# Minibinder mutations against PyrR

The target was the bacterial bifunctional protein PyrR.

Target sequence: MTSNIVMQSADVTRAITRIAHEILESNRGSSNLVLLGIPTRGVTLARRIAAAIASIDGVHVPLGSLDVTMYRDDLQKQPLREPAPTNVPVDIEHATVVLVDDVLYSGRTVRAALDALTDLGRPDVVRLAVLVDRGHRELPIRADYVGKNLPSSSGERVNVSLSETDGVDSVDIEREAP

Starting binder: SARERRERRAAVLLVRLHKLFRRGARIDDPRIQAIARRLGLSGEQLALLRRVDGAKTKVEQYNRAVALFYSVIRSQ

Predicted starting complex, target first:
């Protein structure tokens, strides 16, 4: 097993700050912005992005969580995860929703999130922020805000660690045994 | 492992069950009842299923379905 760190804590902080600026710039004049993190690490990232936005311009963006476990169509292929509650703090009708996740891979998590949103209302816009885009898309889905584009092979695993859950901020690439 | 396979089978059934509720089926729907029997729900788990049926919003419905999911998977 081989592991290579590709983002350290300072890199994660800089990416989050840049994403916060990009969100503000692309949604300038919007009063109906809401961040929805996909549990677990997507919620942590959304919270940090909301804090960065508040630090930049004093605006408190509503923050929630959107669990997608029972909207997935690939349970047979993935490790089974414990679901988490969904918490949506505002009416998303006519809102700009920014979905937040840690890693964009196949796009199937985002597809499930879009399916979940259809039960909640009709936002005007849905945007996607991810800390890492690792490629290997299986669906025509792109993130609007990307912390790091990290080309990887299918035999590699991309691990995001955040201090709130894992004790350290880092991103590493782990090569699976031959 | 055998446990992982049992958990995956249960998860598939729980997702189907949630989809039926999303589409407006009620607890007395034969399809929901058949899934409940295949899962072998305990008395406590049947109470959780009734709470899903009684949800007033889609978020409540999802979150109550999450509670049922967790209970069933942990019992595998």
């Amino acid at each position: 097993m081989t592991s290579n760190i590709v983002m350290q804590s300072a890199d994660v902080t800089r990416a989050i700050t840049r994403i916060a600026h990009e969100i503000l710039e692309s949604n300038r004049g919007s009063s109906n912005l809401v961040l929805l993190g996909i549990p677990t690490r997507g919620v942590t990232l959304a919270r940090r992005i909301a804090a960065a936005i508040a630090s930049i311009d004093g605006v408190h963006v509503p923050l929630g969580s959107l669990d997608v476990t029972m909207y997935r169509d690939d349970l047979q292929k993935q490790p089974l995860r414990e679901p988490a509650p969904t918490n949506v703090p505002v009416d998303i009708e006519h809102a700009t929703v920014v979905l937040v996740d840690d890693v964009l891979y196949s796009g199937r998590t985002v597809r499930a999130a879009l399916d979940a949103l259809t039960d909640l209302g009709r936002p005007d816009v849905v945007r996607l922020a991810v800390l890492v885009d690792r490629g290997h898309r299986e669906l025509p889905i792109r993130a609007d805000y990307v912390g790091k584009n990290l080309p990887s092979s299918s035999g590699e695993r991309v691990n995001v660690s955040l201090s709130e859950t894992d004790g350290v901020d880092s991103v590493d690439i782990e090569r699976e045994a031959p | 492992s055998a446990r992982e396979r049992r958990e995956r089978r249960a998860a598939v059934l729980l997702v189907r069950l949630h989809k039926l509720f999303r589409r407006g089926a009620r607890i007395d729907d034969p399809r929901i009842q058949a899934i409940a029997r295949r899962l072998g729900l305990s008395g406590e788990q049947l109470a959780l299923l009734r709470r899903v049926d009684g949800a007033k919003t889609k978020v409540e419905q999802y979150n109550r379905a999450v509670a049922l999911f967790y209970s069933v998977i942990r019992s595998q």

All structures and effects reported here came from computation, not measurement.

## Round 1: F69R

When F69R was modeled, the complex was about as stable as with the baseline, the best design so far (here the starting binder). F69, in binder helix 4, had packed against target M70 and P83. Arginine kept P83 and traded M70 for a hydrogen bond to the backbone of target R81, which may have been an even exchange. F69 was retained.

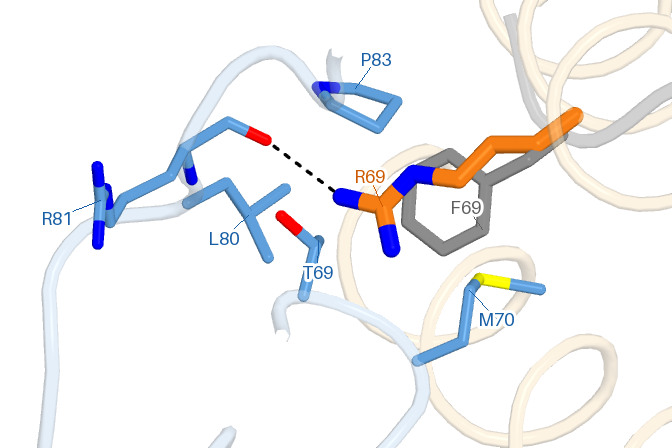
F69R near target T69, M70, L80, R81 and P83, with the old side chain in gray, the new one in orange and target residues in blue. Throughout, dashed lines are the polar contacts of just the one model drawn; the text counts only contacts that most of the models share.

## Round 2: N63S

The predicted consequence of N63S was a large loss of binding. N63, in helix 4, had rested against target P85 and T86 and hydrogen-bonded to the T86 backbone. Serine only grazed T86, and binder R8 also lost its hydrogen bonds to the backbone of target L75 and Q78. Serine was probably too short to hold this loop, and the mutation was dropped.

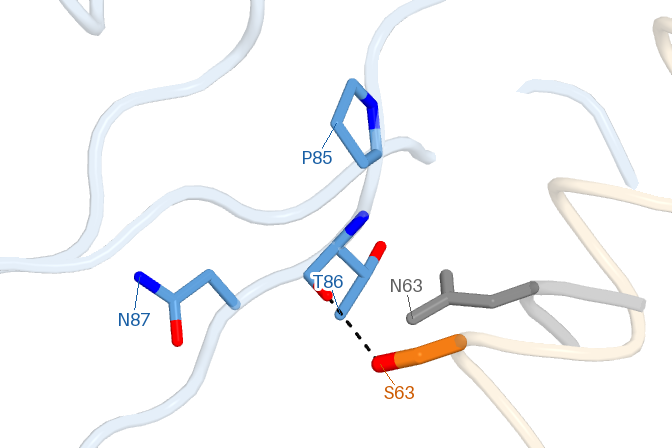
N63S with target P85, T86 and N87.

## Round 3: R22F

The R22F variant's predicted grip on the target was far looser than the baseline's. R22, in helix 1, had formed salt bridges with target D115 and D119 and packed against target Y71. Phenylalanine merely lay against D119. Putting an uncharged ring beside these acidic residues likely explained the loss, and R22 stayed.

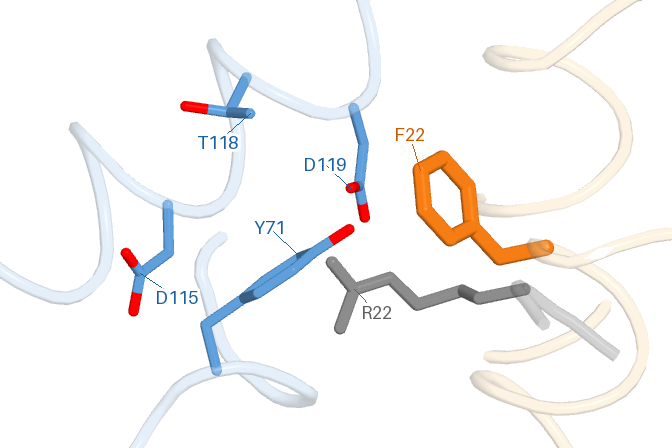
R22F with target Y71, D115, T118 and D119.

## Round 4: G54R

The modeled complex suggested that G54R left binding essentially unchanged. Position 54, in helix 3, made no consistent contact with the target as either glycine or arginine, so the added charge apparently had no partner. The baseline was kept.

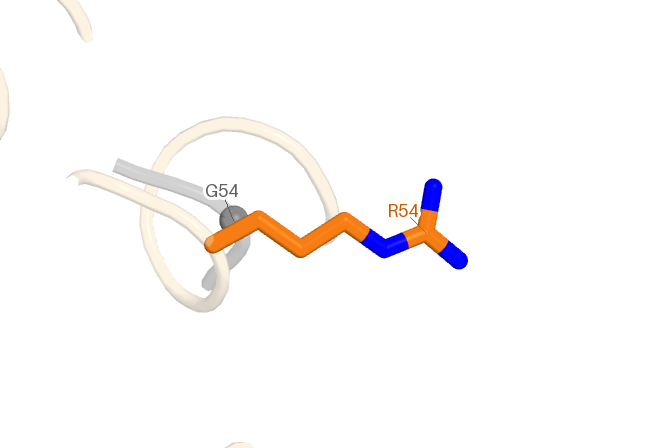
G54R, with no target residue close enough to be drawn.

## Round 5: A11P

A11P rendered the binder less potent in the prediction. A11, in helix 1, had packed against target L80, which proline hardly reached. Binder R8 again lost its backbone hydrogen bonds to target L75 and Q78. Proline lacks the amide hydrogen that a helix relies on, so it may have distorted this stretch. It was not carried forward.

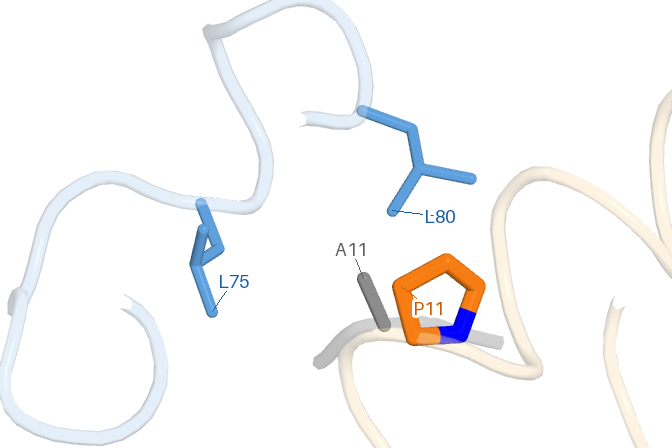
A11P with target L75 and L80.

## Round 6: A11Y

A11Y was tried next, and binding held steady, per the model. Tyrosine kept alanine's contact with target L80 and also reached target T69 and L75, though the extra packing brought no clear benefit. There was evidently room here, which suggested that proline's problem had been backbone geometry rather than size. A11 remained.

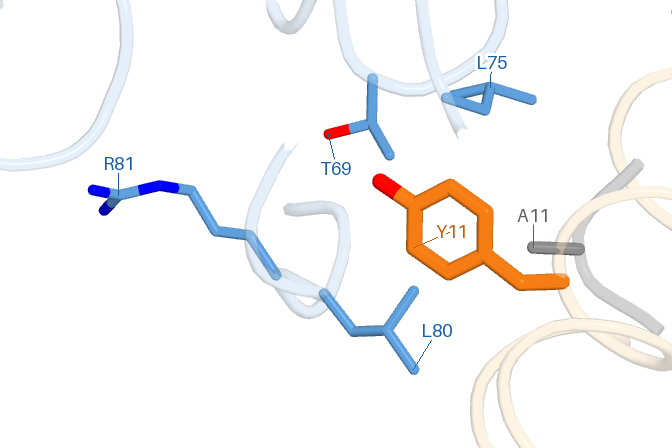
A11Y with target T69, L75, L80 and R81.

## Round 7: E7R

When E7R was modeled, the stability of the complex was largely unaffected. Glutamate and arginine alike only brushed target L80 from helix 1, and the contact between binder A11 and L80 lapsed. Position 7 seemed too peripheral for a charge reversal to matter, and the baseline stood.

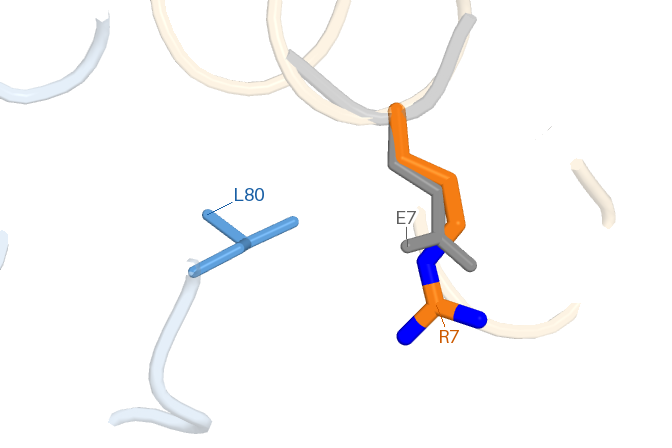
E7R with target L80.

## Round 8: V66F

For V66F, the computed result was a large loss in complex formation. V66, in helix 4, had sat against target M70, P83 and A84. Phenylalanine kept these and added target T69, but binder F69 lost target P83, and binder R8 lost its backbone hydrogen bonds to target L75 and Q78. The ring probably crowded a space suited to valine and shifted the surrounding contacts. It was discarded.

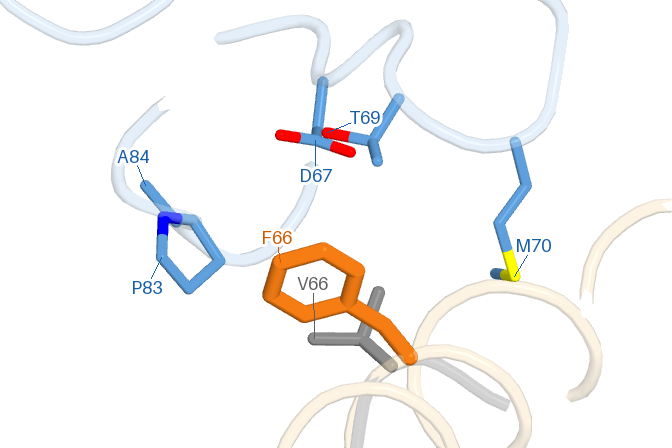
V66F with target D67, T69, M70, P83 and A84.

## Round 9: H18Y

The H18Y variant was predicted to grip the target more tightly than the baseline. H18, in helix 1, had packed against target M70 and Y71. Tyrosine preserved that packing and added a hydrogen bond to Y71. A turn away, binder R22 gained hydrogen bonds to target T118 and the D115 backbone, and packed against target D119. The longer, hydroxyl-bearing ring may have helped organize this polar patch. H18Y entered the baseline.

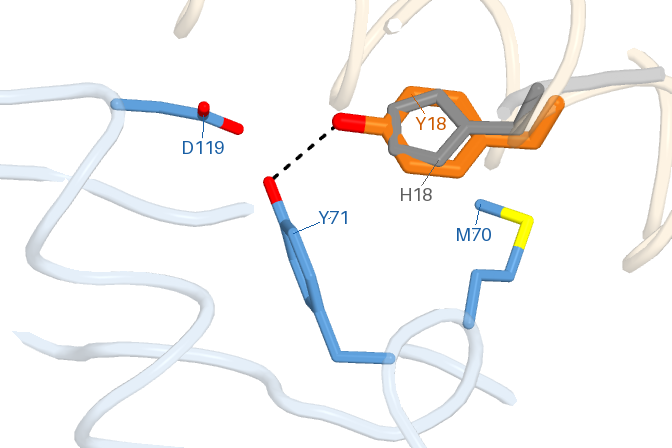
H18Y with target M70, Y71 and D119.

## Round 10: E7Q

According to the modeled complex, E7Q did not appreciably change binding relative to the new baseline. Glutamine packed against target L80, which glutamate had only skimmed, and binder I73 also met L80. These contacts at the rim apparently added little, so E7 was kept.

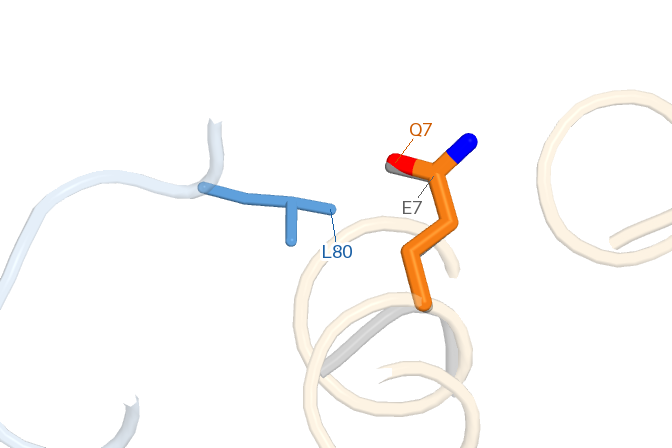
E7Q with target L80.

## Round 11: K58E

K58E made the binder far less potent by prediction. K58, in helix 4, had packed against target D119, whereas glutamate made only glancing contact with D119 and L120. Binder R22 also lost its packing on target Y71, along with its salt bridge and backbone hydrogen bond to target D115. A negative charge beside this acidic patch was probably repelled and may have disturbed R22. The mutation was rejected.

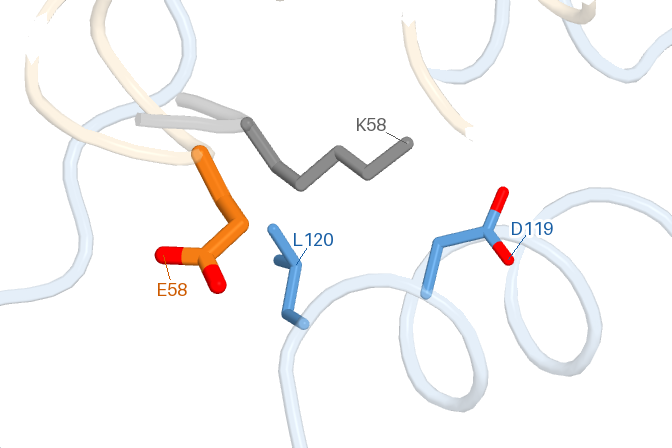
K58E with target D119 and L120.

## Round 12: R22Y

With R22Y, binding dropped sharply, per the model. Tyrosine packed against and hydrogen-bonded to target D119, but it gave up arginine's salt bridges and its contacts with target Y71, D115 and T118. Binder K58 also lost D119. Together with R22F, this suggested that the site needed arginine's charge and reach, for which a hydroxyl was no substitute. R22 was retained.

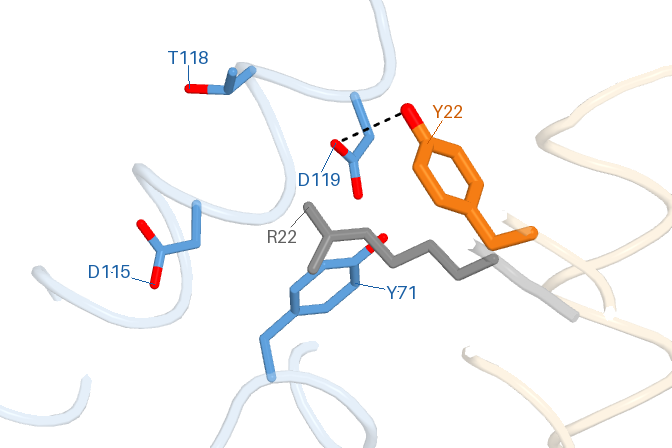
R22Y with target Y71, D115, T118 and D119.

## Round 13: V15A

When V15A was modeled, the complex was stabilized. V15, in helix 1, had packed against target M70 and L75, and alanine kept only M70. Meanwhile, binder F69 and I73 gained contact with target L80. The smaller side chain may have let the binder settle more closely against the target, although the contacts alone did not establish this. V15A joined H18Y in the baseline.

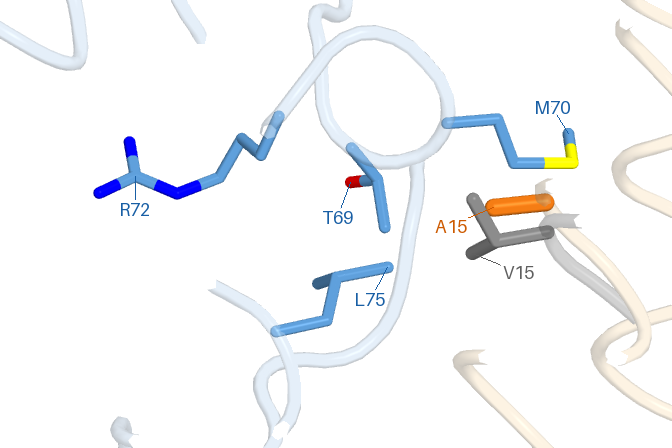
V15A with target T69, M70, R72 and L75.

## Round 14: E7R

On the H18Y/V15A baseline, E7R made no real difference to predicted binding. Where glutamate had scarcely touched target L80, arginine now formed a salt bridge with target E82, while binder A11 lost L80. The salt bridge may have been too exposed to contribute much, or may have been offset by the lost packing. It was not adopted.

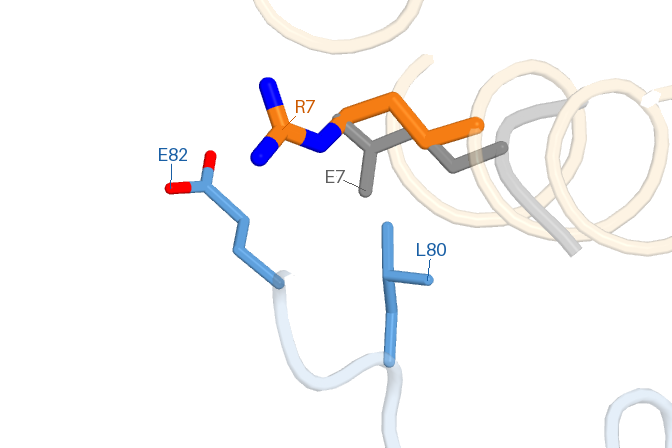
E7R with target L80 and E82.

## Round 15: Y70R

The Y70R variant's computed hold on the target was tighter than the baseline's. Binder Y70, in helix 4, had packed against target E82 and P83. Arginine kept the P83 packing and added a salt bridge with E82 and a hydrogen bond to the P83 backbone. Pairing with both a carboxylate and a backbone carbonyl likely suited this loop better than laying a ring across it. Y70R was carried forward.

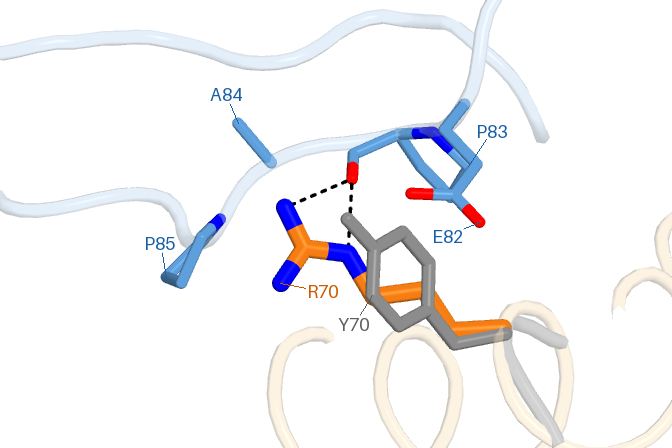
Y70R with target E82, P83, A84 and P85.

## The resulting design

The best design combined V15A, H18Y and Y70R. It was predicted to bind far better than the starting binder, and its interface was modeled with confidence.

Final binder: SARERRERRAAVLLARLYKLFRRGARIDDPRIQAIARRLGLSGEQLALLRRVDGAKTKVEQYNRAVALFRSVIRSQ

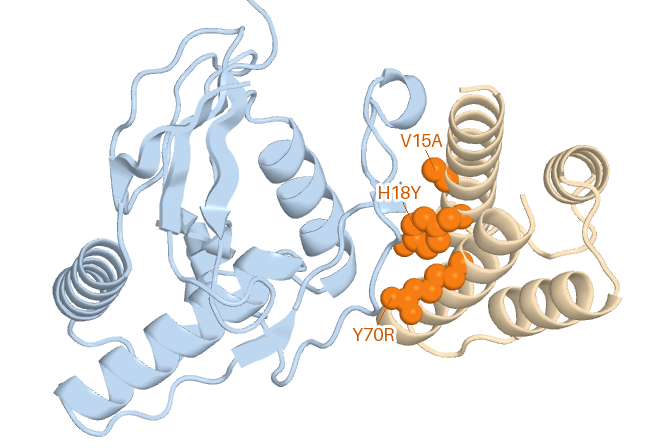
The whole final complex, with the target in pale blue, the binder in pale orange and the V15A, H18Y and Y70R side chains as orange spheres.

## What PyrR wants from a binder

The predictions favored an interface carried by binder helices 1 and 4, with nonpolar packing around target M70 and positive charge toward the acidic residues on either side. At the target's D115/D119 patch, they favored binder R22 and K58, with Y18 hydrogen-bonding to target Y71 and D119. Along the target loop from E82 to T86, they favored arginine at binder position 70 and asparagine at 63, both able to hydrogen-bond to the backbone.

Near target M70, compact side chains were preferred: alanine over valine at binder position 15, and valine over phenylalanine at 66. Binder Y62 contacted target D67, T69, M70 and Y71, but was never mutated, so its importance remained untested.

The changes to avoid, by these predictions, were aromatic rings at binder position 22, negative charge at 58, bulk at 66, shortening 63 to serine and proline at 11. The mutations tried at 7, 54 and 69, and tyrosine at 11, were tolerated without benefit, even when they added contacts.